# Side-chain preferences at a nanobody interface with an actinomycete nucleotidyltransferase

A lone phenylalanine projects from a helix in the target site of this Actinomycetes nucleotidyltransferase. The site also includes leucine-bearing strands and a helical region rich in arginine.

Target sequence: MSTPPPTGLNPDGTIAREGSITHVPPAFAPLIQALRTHLPHTFGPRLHSAYLYGSIPRGTATPTVSDLDALALLRTPPTHEDHAQATTLMTELNAAFPAIDGGDILLEHTDQLLRPLTAQDGGFFVACLCTPLTGPDLATHLPGYRPTTLLARQTNGDLHRVLPRWHHALDRDRTDTDLTGLARRIGRRLVRTGFTLTMPTWGGWTSDLRLATDLFTHYHPEQADLMHLALRTATHPSPDPAPLHHLLNDLAPWLETTYTATHGRKTTP

Starting nanobody (VHH): QLQLVESGGGLVQAGGSMRLSCAASRNIVDFDLGWHRQAPGKQRELVAKIVDTLPEYADSVKGRFTISRDNTKNTVYLQMNSLKVEDTAVYYCAAFKEGVPFAYWGQGTQVTVSS

Structure prediction before any mutation:
């Protein structure tokens, strides 16, 4: 099967932003309006902008099950009082809007996102993975992101740090709920890292795990069975540790070595 | 909203010991956890971090401080031994979730070491 043409880009070749206010399921619209009102009231002139991320702006949220995922950018560094106010607001939203089952309102300083060393991680998150909610969009001051080796390095080039953590987690006595959660996280991360290994050669962007797997297996057919195991583990996780042992002993070490050789390791500020 | 609440701080004499606790409002299995501190007039600095079960320590506290976590109680601990006056600071619990490039912070607990 030939490789699909590159997708996920704007006409100028930059990565297209995922999510939209127009994708918000109707059950969440009153919550979104409340958030638009309360964030400026809470933080006043210090609020630069606010965003949604996660399932609500992607249109995949399920009423009574999904969390609210929000980010508010402040013009000055967040204080402990700012975090307390975010917590109070989240508590009030949980009480007022039964469509959500929890959530987080994260705070960050705009200057942290404008620093060159963080642009390919935190900047990319805001510019491409967050949906604007209110205020000026900080993405207008961030670079256009392209499916490059630098982006791959800075978003997924830390598998060498993560792999020992997964081995330790799997070796511990864990509940079925804990193992199922671990399986989903391992599967999702391996598929995403496999995709970003191939991303600069493919020349597009996707967060769709099935397309990511198909693209990876085109470029690396020798690992196709293990990457399909990772996809199944991500989408249908179970407490059975046997697939995780295969992934951690066979796929993940190969992927870490190949990723480091191809893109290098993530640098942290 | 993940909330982190520190406890266990207070006044202690140099050479003494103290244990800090940080209670999380929900499951912390997916989080890297750590302790930072900020002395008066200084920038906040990393003290200890636990990535899954693997601890890392600032050079100034190695051999004296021990970080640990108990996921069944959603709690992270900092055992501080052989305390020095220069350990006086507000100690903050921090949590980091994979895929989110921003930390969650506690409100802090004061540790004062007197000679």
């Amino acid at each position: 099967m030939s490789t699909p043409p590159p997708t996920g880009l704007n006409p100028d070749g930059t990565i297209a932003r995922e999510g939209s206010i127009t994708h918000v399921p109707p059950a969440f619209a009153p919550l979104i309006q409340a958030l638009r009102t309360h964030l400026p009231h809470t933080f006043g002139p210090r609020l630069h902008s606010a965003y949604l991320y996660g399932s609500i702006p992607r249109g995949t949220a399920t009423p009574t099950v999904s969390d609210l995922d929000a980010l508010a950018l402040l013009r000055t560094p967040p204080t402990h009082e700012d975090h307390a106010q975010a917590t109070t607001l989240m508590t009030e939203l949980n009480a007022a809007f039964p469509a959500i089952d929890g959530g987080d309102i994260l705070l960050e300083h705009t200057d942290q996102l404008l620093r060159p060393l963080t642009a390919q991680d935190g900047g990319f998150f805001v510019a491409c993975l967050c949906t604007p909610l209110t205020g000026p969009d900080l993405a207008t001051h961030l670079p256009g992101y392209r499916p490059t080796t630098l982006l791959a390095r800075q978003t997924n080039g830390d598998l060498h740090r993560v792999l020992p953590r997964w081995h330790h987690a799997l070796d511990r006595d864990r509940t079925d709920t804990d193992l199922t959660g671990l399986a989903r996280r391992i599967g999702r991360r391996l598929v995403r890292t496999g995709f970003t290994l191939t991303m600069p050669t493919w020349g597009g962007w996707t967060s769709d795990l099935r397309l990511a797997t198909d693209l990876f297996t085109h470029y690396h057919p020798e690992q196709a069975d293990l990457m399909h195991l990772a996809l199944r583990t991500a989408t249908h996780p179970s407490p059975d540790p046997a697939p995780l042992h295969h992934l951690l002993n066979d796929l993940a070490p190969w992927l870490e070595t190949t990723y480091t050789a191809t893109h290098g390791r993530k640098t942290t500020p | 909203q993940l909330q982190l609440v520190e406890s266990g701080g207070g006044l202690v004499q140099a050479g003494g010991s103290m244990r800090l606790s940080c209670a999380a409002s929900r499951n912390i299995v997916d989080f890297d956890l750590g302790w930072h501190r900020q002395a008066p007039g200084k920038q906040r600095e990393l003290v200890a971090k636990i990535v899954d079960t693997l601890p890392e320590y600032a050079d100034s506290v190695k051999g004296r401080f021990t970080i640990s976590r108990d996921n069944t109680k959603n709690t992270v601990y900092l055992q501080m031994n052989s305390l020095k006056v220069e350990d006086t600071a507000v100690y903050y619990c921090a949590a980091f979730k994979e895929g989110v490039p921003f930390a969650y912070w506690g409100q802090g607990t004061q540790v004062t070491v007197s000679s």

Residues are numbered sequentially along each chain, not by an antibody scheme. All structures and changes in binding are computed, not measured. Each variant is compared with the parent sequence, the best design up to that point.

1. Y104T shortens a CDR3 tyrosine that rests against target Asp104 and Leu106. The replacement is predicted to be tolerated, without gain, and the parent sequence stays. Threonine only grazes Leu106, suggesting that the ring's packing contributes little.

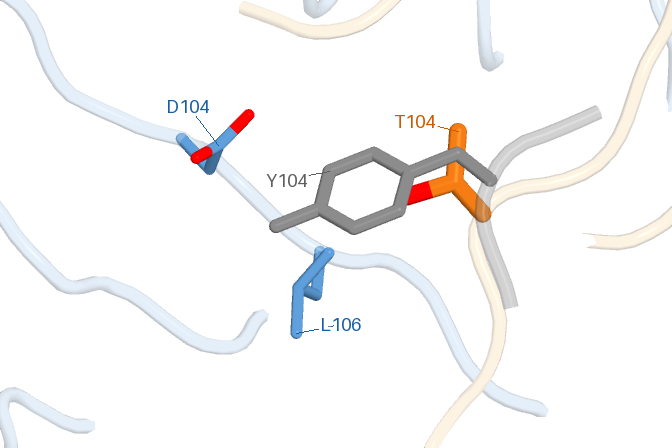
Y104T beside target Asp104 and Leu106, with the old side chain gray, the new one orange and target residues blue. Throughout, dashed lines are the polar contacts of just the one model drawn; only those that persist from model to model count as bonds in the text.

2. R26K exchanges a CDR1 arginine, salt-bridged to target Asp104, for lysine. The variant performs about equally in silico and is not retained. Lysine scarcely reaches Asp104, so the bridge may be dispensable, or offset by contact changes elsewhere.

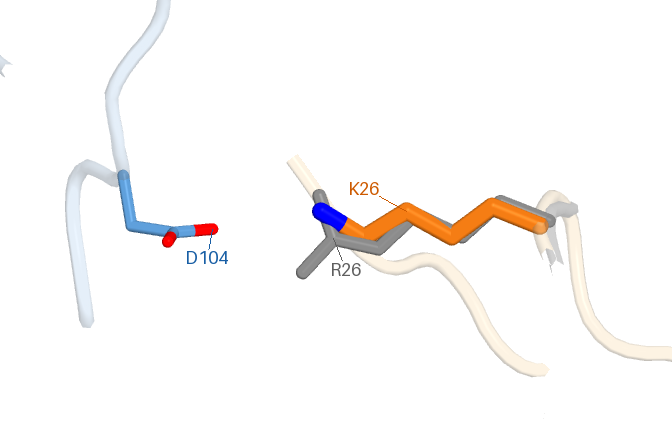
R26K near target Asp104, with the old binder superimposed on the new pose.

3. L54Y replaces a CDR2 leucine that touches target His168. The variant is a better predicted binder and becomes the parent sequence. Tyrosine lies against Pro164, Arg165 and His168, and its broad ring probably covers this helix more fully. Nearby salt bridges also rearrange, with target Arg165 exchanging binder Asp32 for Glu56.

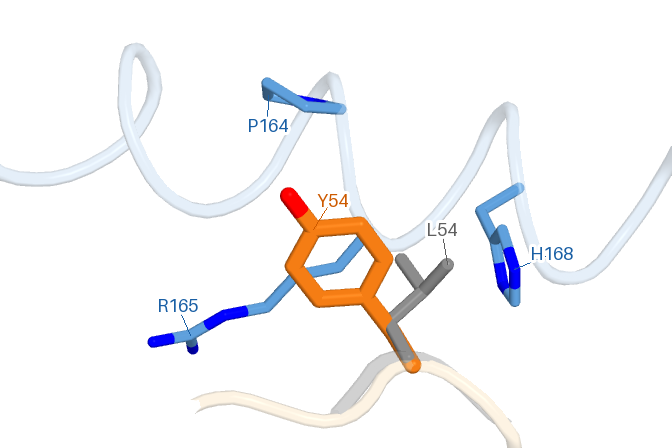
L54Y with target Pro164, Arg165 and His168, the old binder overlaid on the new pose.

4. T53S, F96R and V100I are introduced together. In CDR2, Thr53 touches target Arg172; in CDR3, Phe96 has no persistent target partner and Val100 meets target Tyr53. The combination is predicted to be advantageous, and all three are carried forward. Ser53 hydrogen-bonds to target His168 and Arg172, Ile100 additionally reaches target Phe125, and Arg96 remains unengaged. Either set of new contacts could help, but this variant cannot apportion the credit.

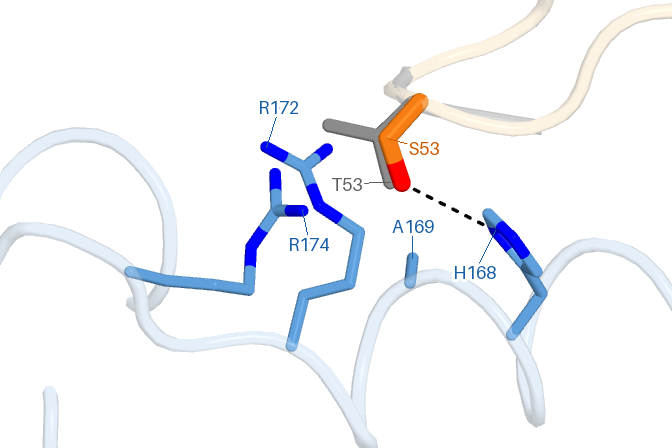
T53S among target His168, Ala169, Arg172 and Arg174.

5. I100M puts methionine where isoleucine contacts target Tyr53 and Phe125. This variant underperforms in silico and is dropped. Methionine keeps both partners, so the contacts do not explain the loss, although a more flexible chain may cost more to immobilize.

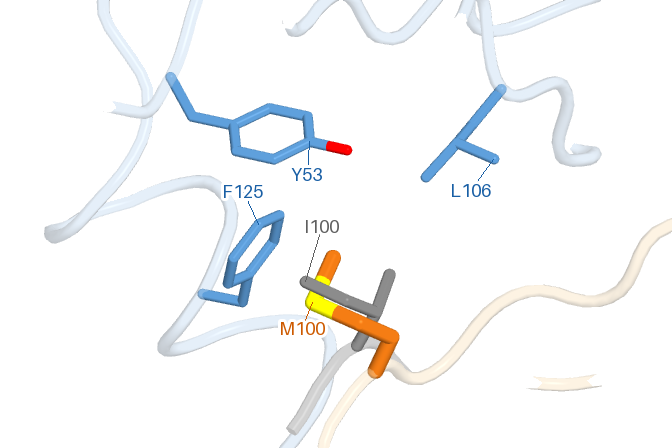
I100M beside target Tyr53, Leu106 and Phe125.

6. Y54Q removes the ring lying across target Pro164, Arg165 and His168. By the model, the variant is less likely to bind, and Tyr54 is kept. Glutamine finds no lasting contact and the nanobody shifts, consistent with this helix favoring a broad packing surface over a flexible amide.

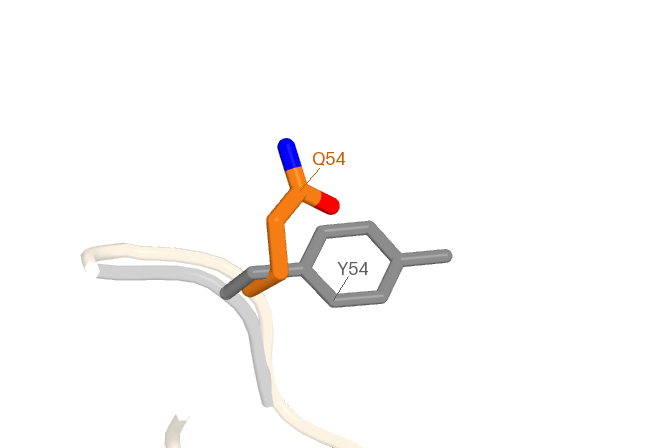
Y54Q with the old binder overlaid on the new pose and no target residue near enough to draw.

7. R26E, S53H and F102Y alter all three CDRs. Arg26 pairs with target Asp104, Ser53 hydrogen-bonds to target His168 and Arg172, and Phe102 nestles among target Leu71, Leu106, Glu108, Leu113 and Phe125. The result is a far poorer predicted binder and is discarded. Glu26 now faces a like charge, His53 holds His168 through a backbone hydrogen bond, and Tyr102 loses Leu106 while bonding to the backbone of target Gly122. Charge repulsion and a hydroxyl in a largely nonpolar pocket are plausible costs, but neither is isolated.

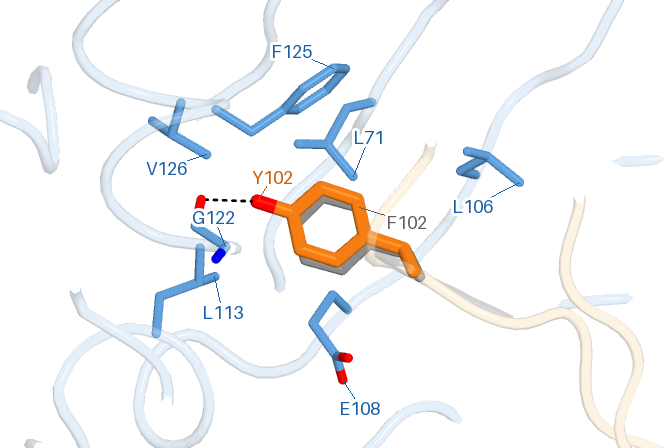
F102Y among target Leu71, Leu106, Glu108, Leu113, Gly122, Phe125 and Val126.

8. P101M replaces the CDR3 proline seated against target Gly122 and Phe125. It is predicted to be severely damaging and is not adopted. Methionine touches Asp121 and Gly122 but leaves Phe125. The loss may reflect both that missing contact and the release of proline's constraint on the loop.

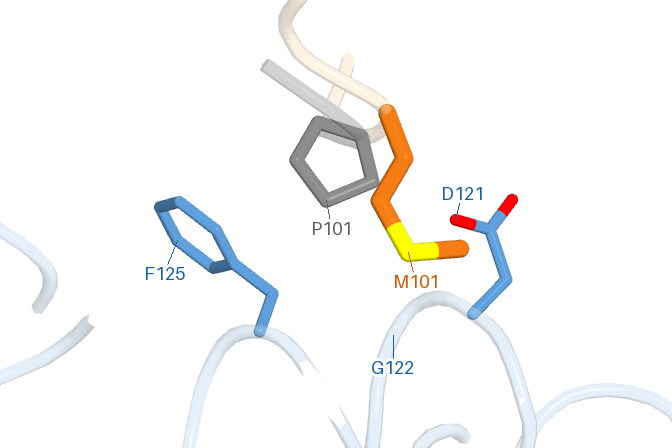
P101M beside target Asp121, Gly122 and Phe125.

9. P101G removes the side chain from the same position, next to target Gly122 and Phe125. Binding is much less likely, by the model, so proline stays. No reliable pose emerges from which to read contacts. That both a longer and a smaller residue fare badly suggests a need for proline's particular shape and rigidity.

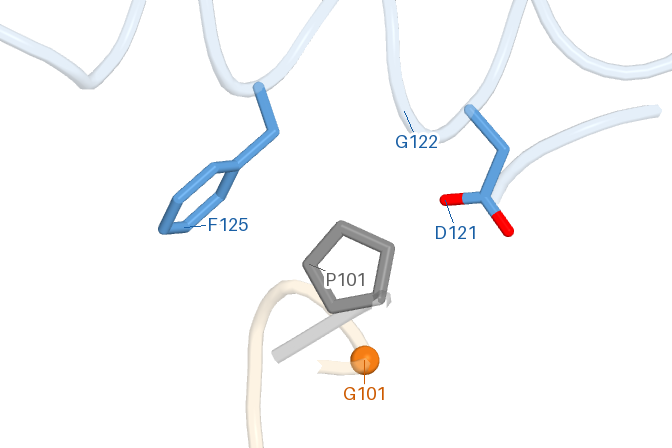
P101G superimposed on the parent's pose, with target Asp121, Gly122 and Phe125.

10. S53F places a ring where serine hydrogen-bonds to target His168 and Arg172. The variant is a comparable predicted binder, and the parent sequence stands. Phenylalanine instead lies against target Arg174 and Asp178, so serine's bonds appear either minor or replaceable by packing.

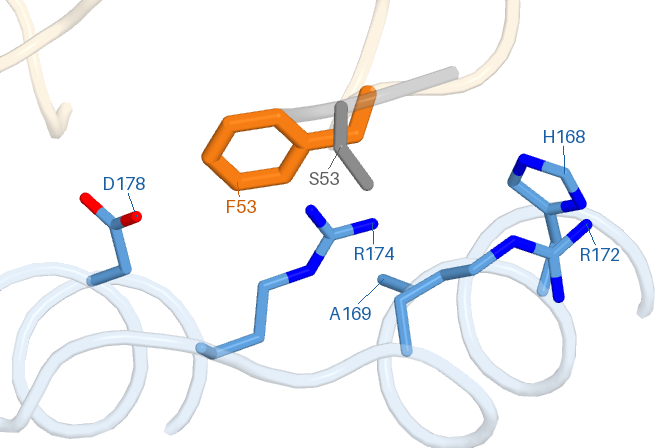
S53F with target His168, Ala169, Arg172, Arg174 and Asp178.

11. D52L replaces a CDR2 aspartate that touches target Ala169 and forms a salt bridge with Arg185. The variant outperforms the parent sequence in silico and succeeds it. Leucine fits among target Trp166, Ala169, Leu182 and Arg185, while binder Asp32 and Glu98 pair with Arg185 and binder Asp30 loses its bridge to it. The likely benefit is filling a nonpolar recess while other residues satisfy the arginine's charge.

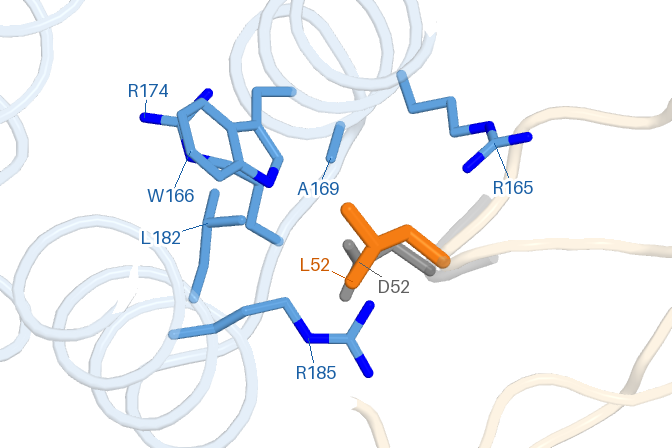
D52L among target Arg165, Trp166, Ala169, Arg174, Leu182 and Arg185.

12. L52E puts an acid where leucine meets target Trp166, Ala169, Leu182 and Arg185. The replacement is predicted to be damaging, and leucine is retained. Glutamate bridges to Arg185 but loses Trp166 and approaches the like charge of target Asp173. With both acids ranking below leucine, nonpolar packing seems worth more here than an ion pair.

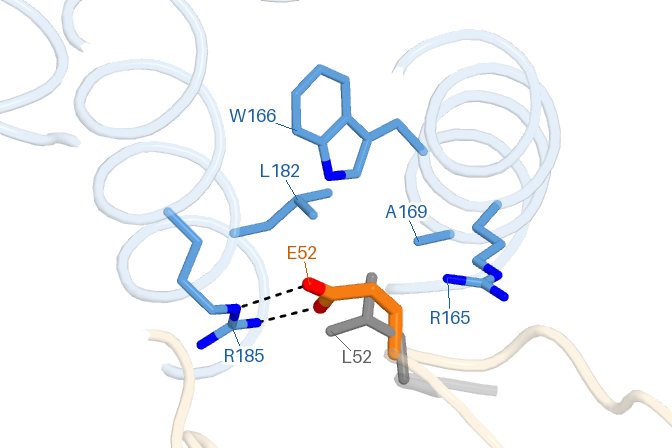
L52E among target Arg165, Trp166, Ala169, Leu182 and Arg185.

13. S53Y, E98Q and F102W are combined. Ser53 hydrogen-bonds to target His168, Glu98 in CDR3 pairs with target Arg185, and Phe102 occupies the leucine-lined pocket beside target Phe125. The variant underperforms greatly in silico and is set aside. In a shifted pose, Trp102 leaves the pocket and merely brushes target His83, Gln98 hardly reaches Arg185, and binder Gln1 loses contacts. The new tyrosine engages target His168, Ala169, Arg172, Thr177 and Asp178. Tryptophan may be too large for the pocket, though the other replacements could share responsibility.

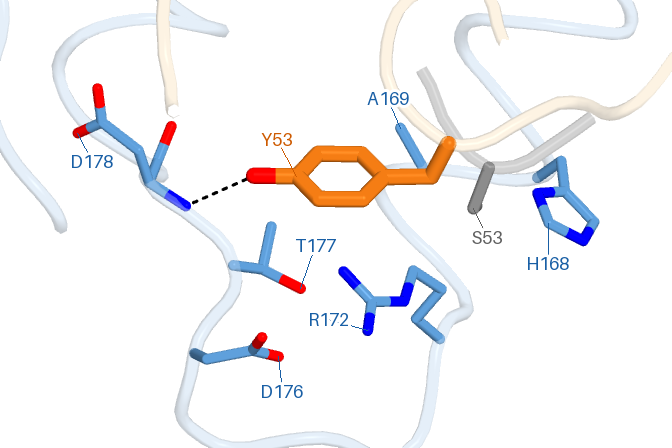
S53Y with target His168, Ala169, Arg172, Asp176, Thr177 and Asp178.

14. I100V restores valine where isoleucine touches target Tyr53 and Phe125. The reversion is predicted to be tolerated, leaving the parent sequence unchanged. Valine keeps only target Tyr53, so reaching Phe125 from here appears unimportant. This hints that V100I was not the main benefit in variant 4, although the background has since changed.

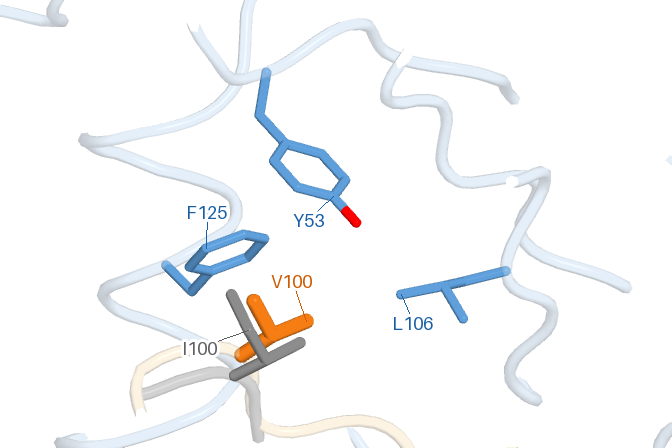
I100V beside target Tyr53, Leu106 and Phe125.

The best design is variant 11, carrying D52L, T53S, L54Y, F96R and V100I. It is a far better predicted binder than the starting nanobody, and its interface is modelled with confidence.

Final sequence: QLQLVESGGGLVQAGGSMRLSCAASRNIVDFDLGWHRQAPGKQRELVAKIVLSYPEYADSVKGRFTISRDNTKNTVYLQMNSLKVEDTAVYYCAARKEGIPFAYWGQGTQVTVSS

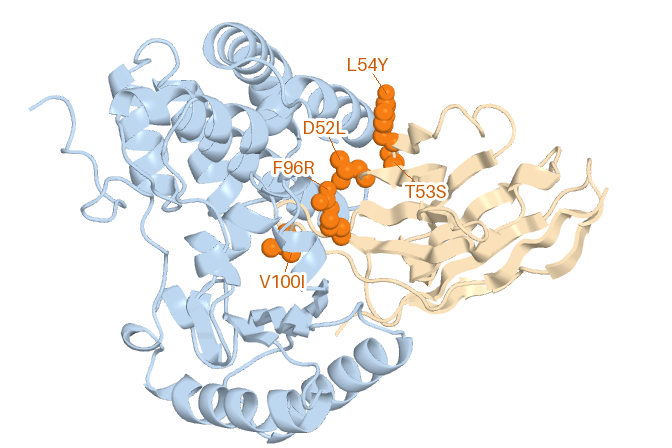
The final complex, with the target pale blue, the binder pale orange and side chains that differ from the start as orange spheres.

The predictions favor a binder that packs closely against two regions of this target. In CDR2, they prefer nonpolar leucine at position 52, against target Trp166 and Leu182, and aromatic tyrosine at 54, across target Pro164, Arg165 and His168. In CDR3, they prefer proline at 101, against target Phe125, and a branched isoleucine or valine at 100. Phenylalanine at 102 appears to suit the neighboring pocket, although its alternatives occur only in combinations.

Around these regions, binder Asp30, Asp32, Glu56 and Glu98 pair with target arginines, and binder Gln1 hydrogen-bonds to a target strand, but none is tested alone. Binder positions 53 and 104 allow some latitude, and 26 accepts lysine. The predictions disfavor acids at 52, glutamine at 54, methionine at 100 and especially the loss of Pro101. With less certainty, they also argue against an acid facing target Asp104, neutralizing binder Glu98, or enlarging the ring at binder position 102.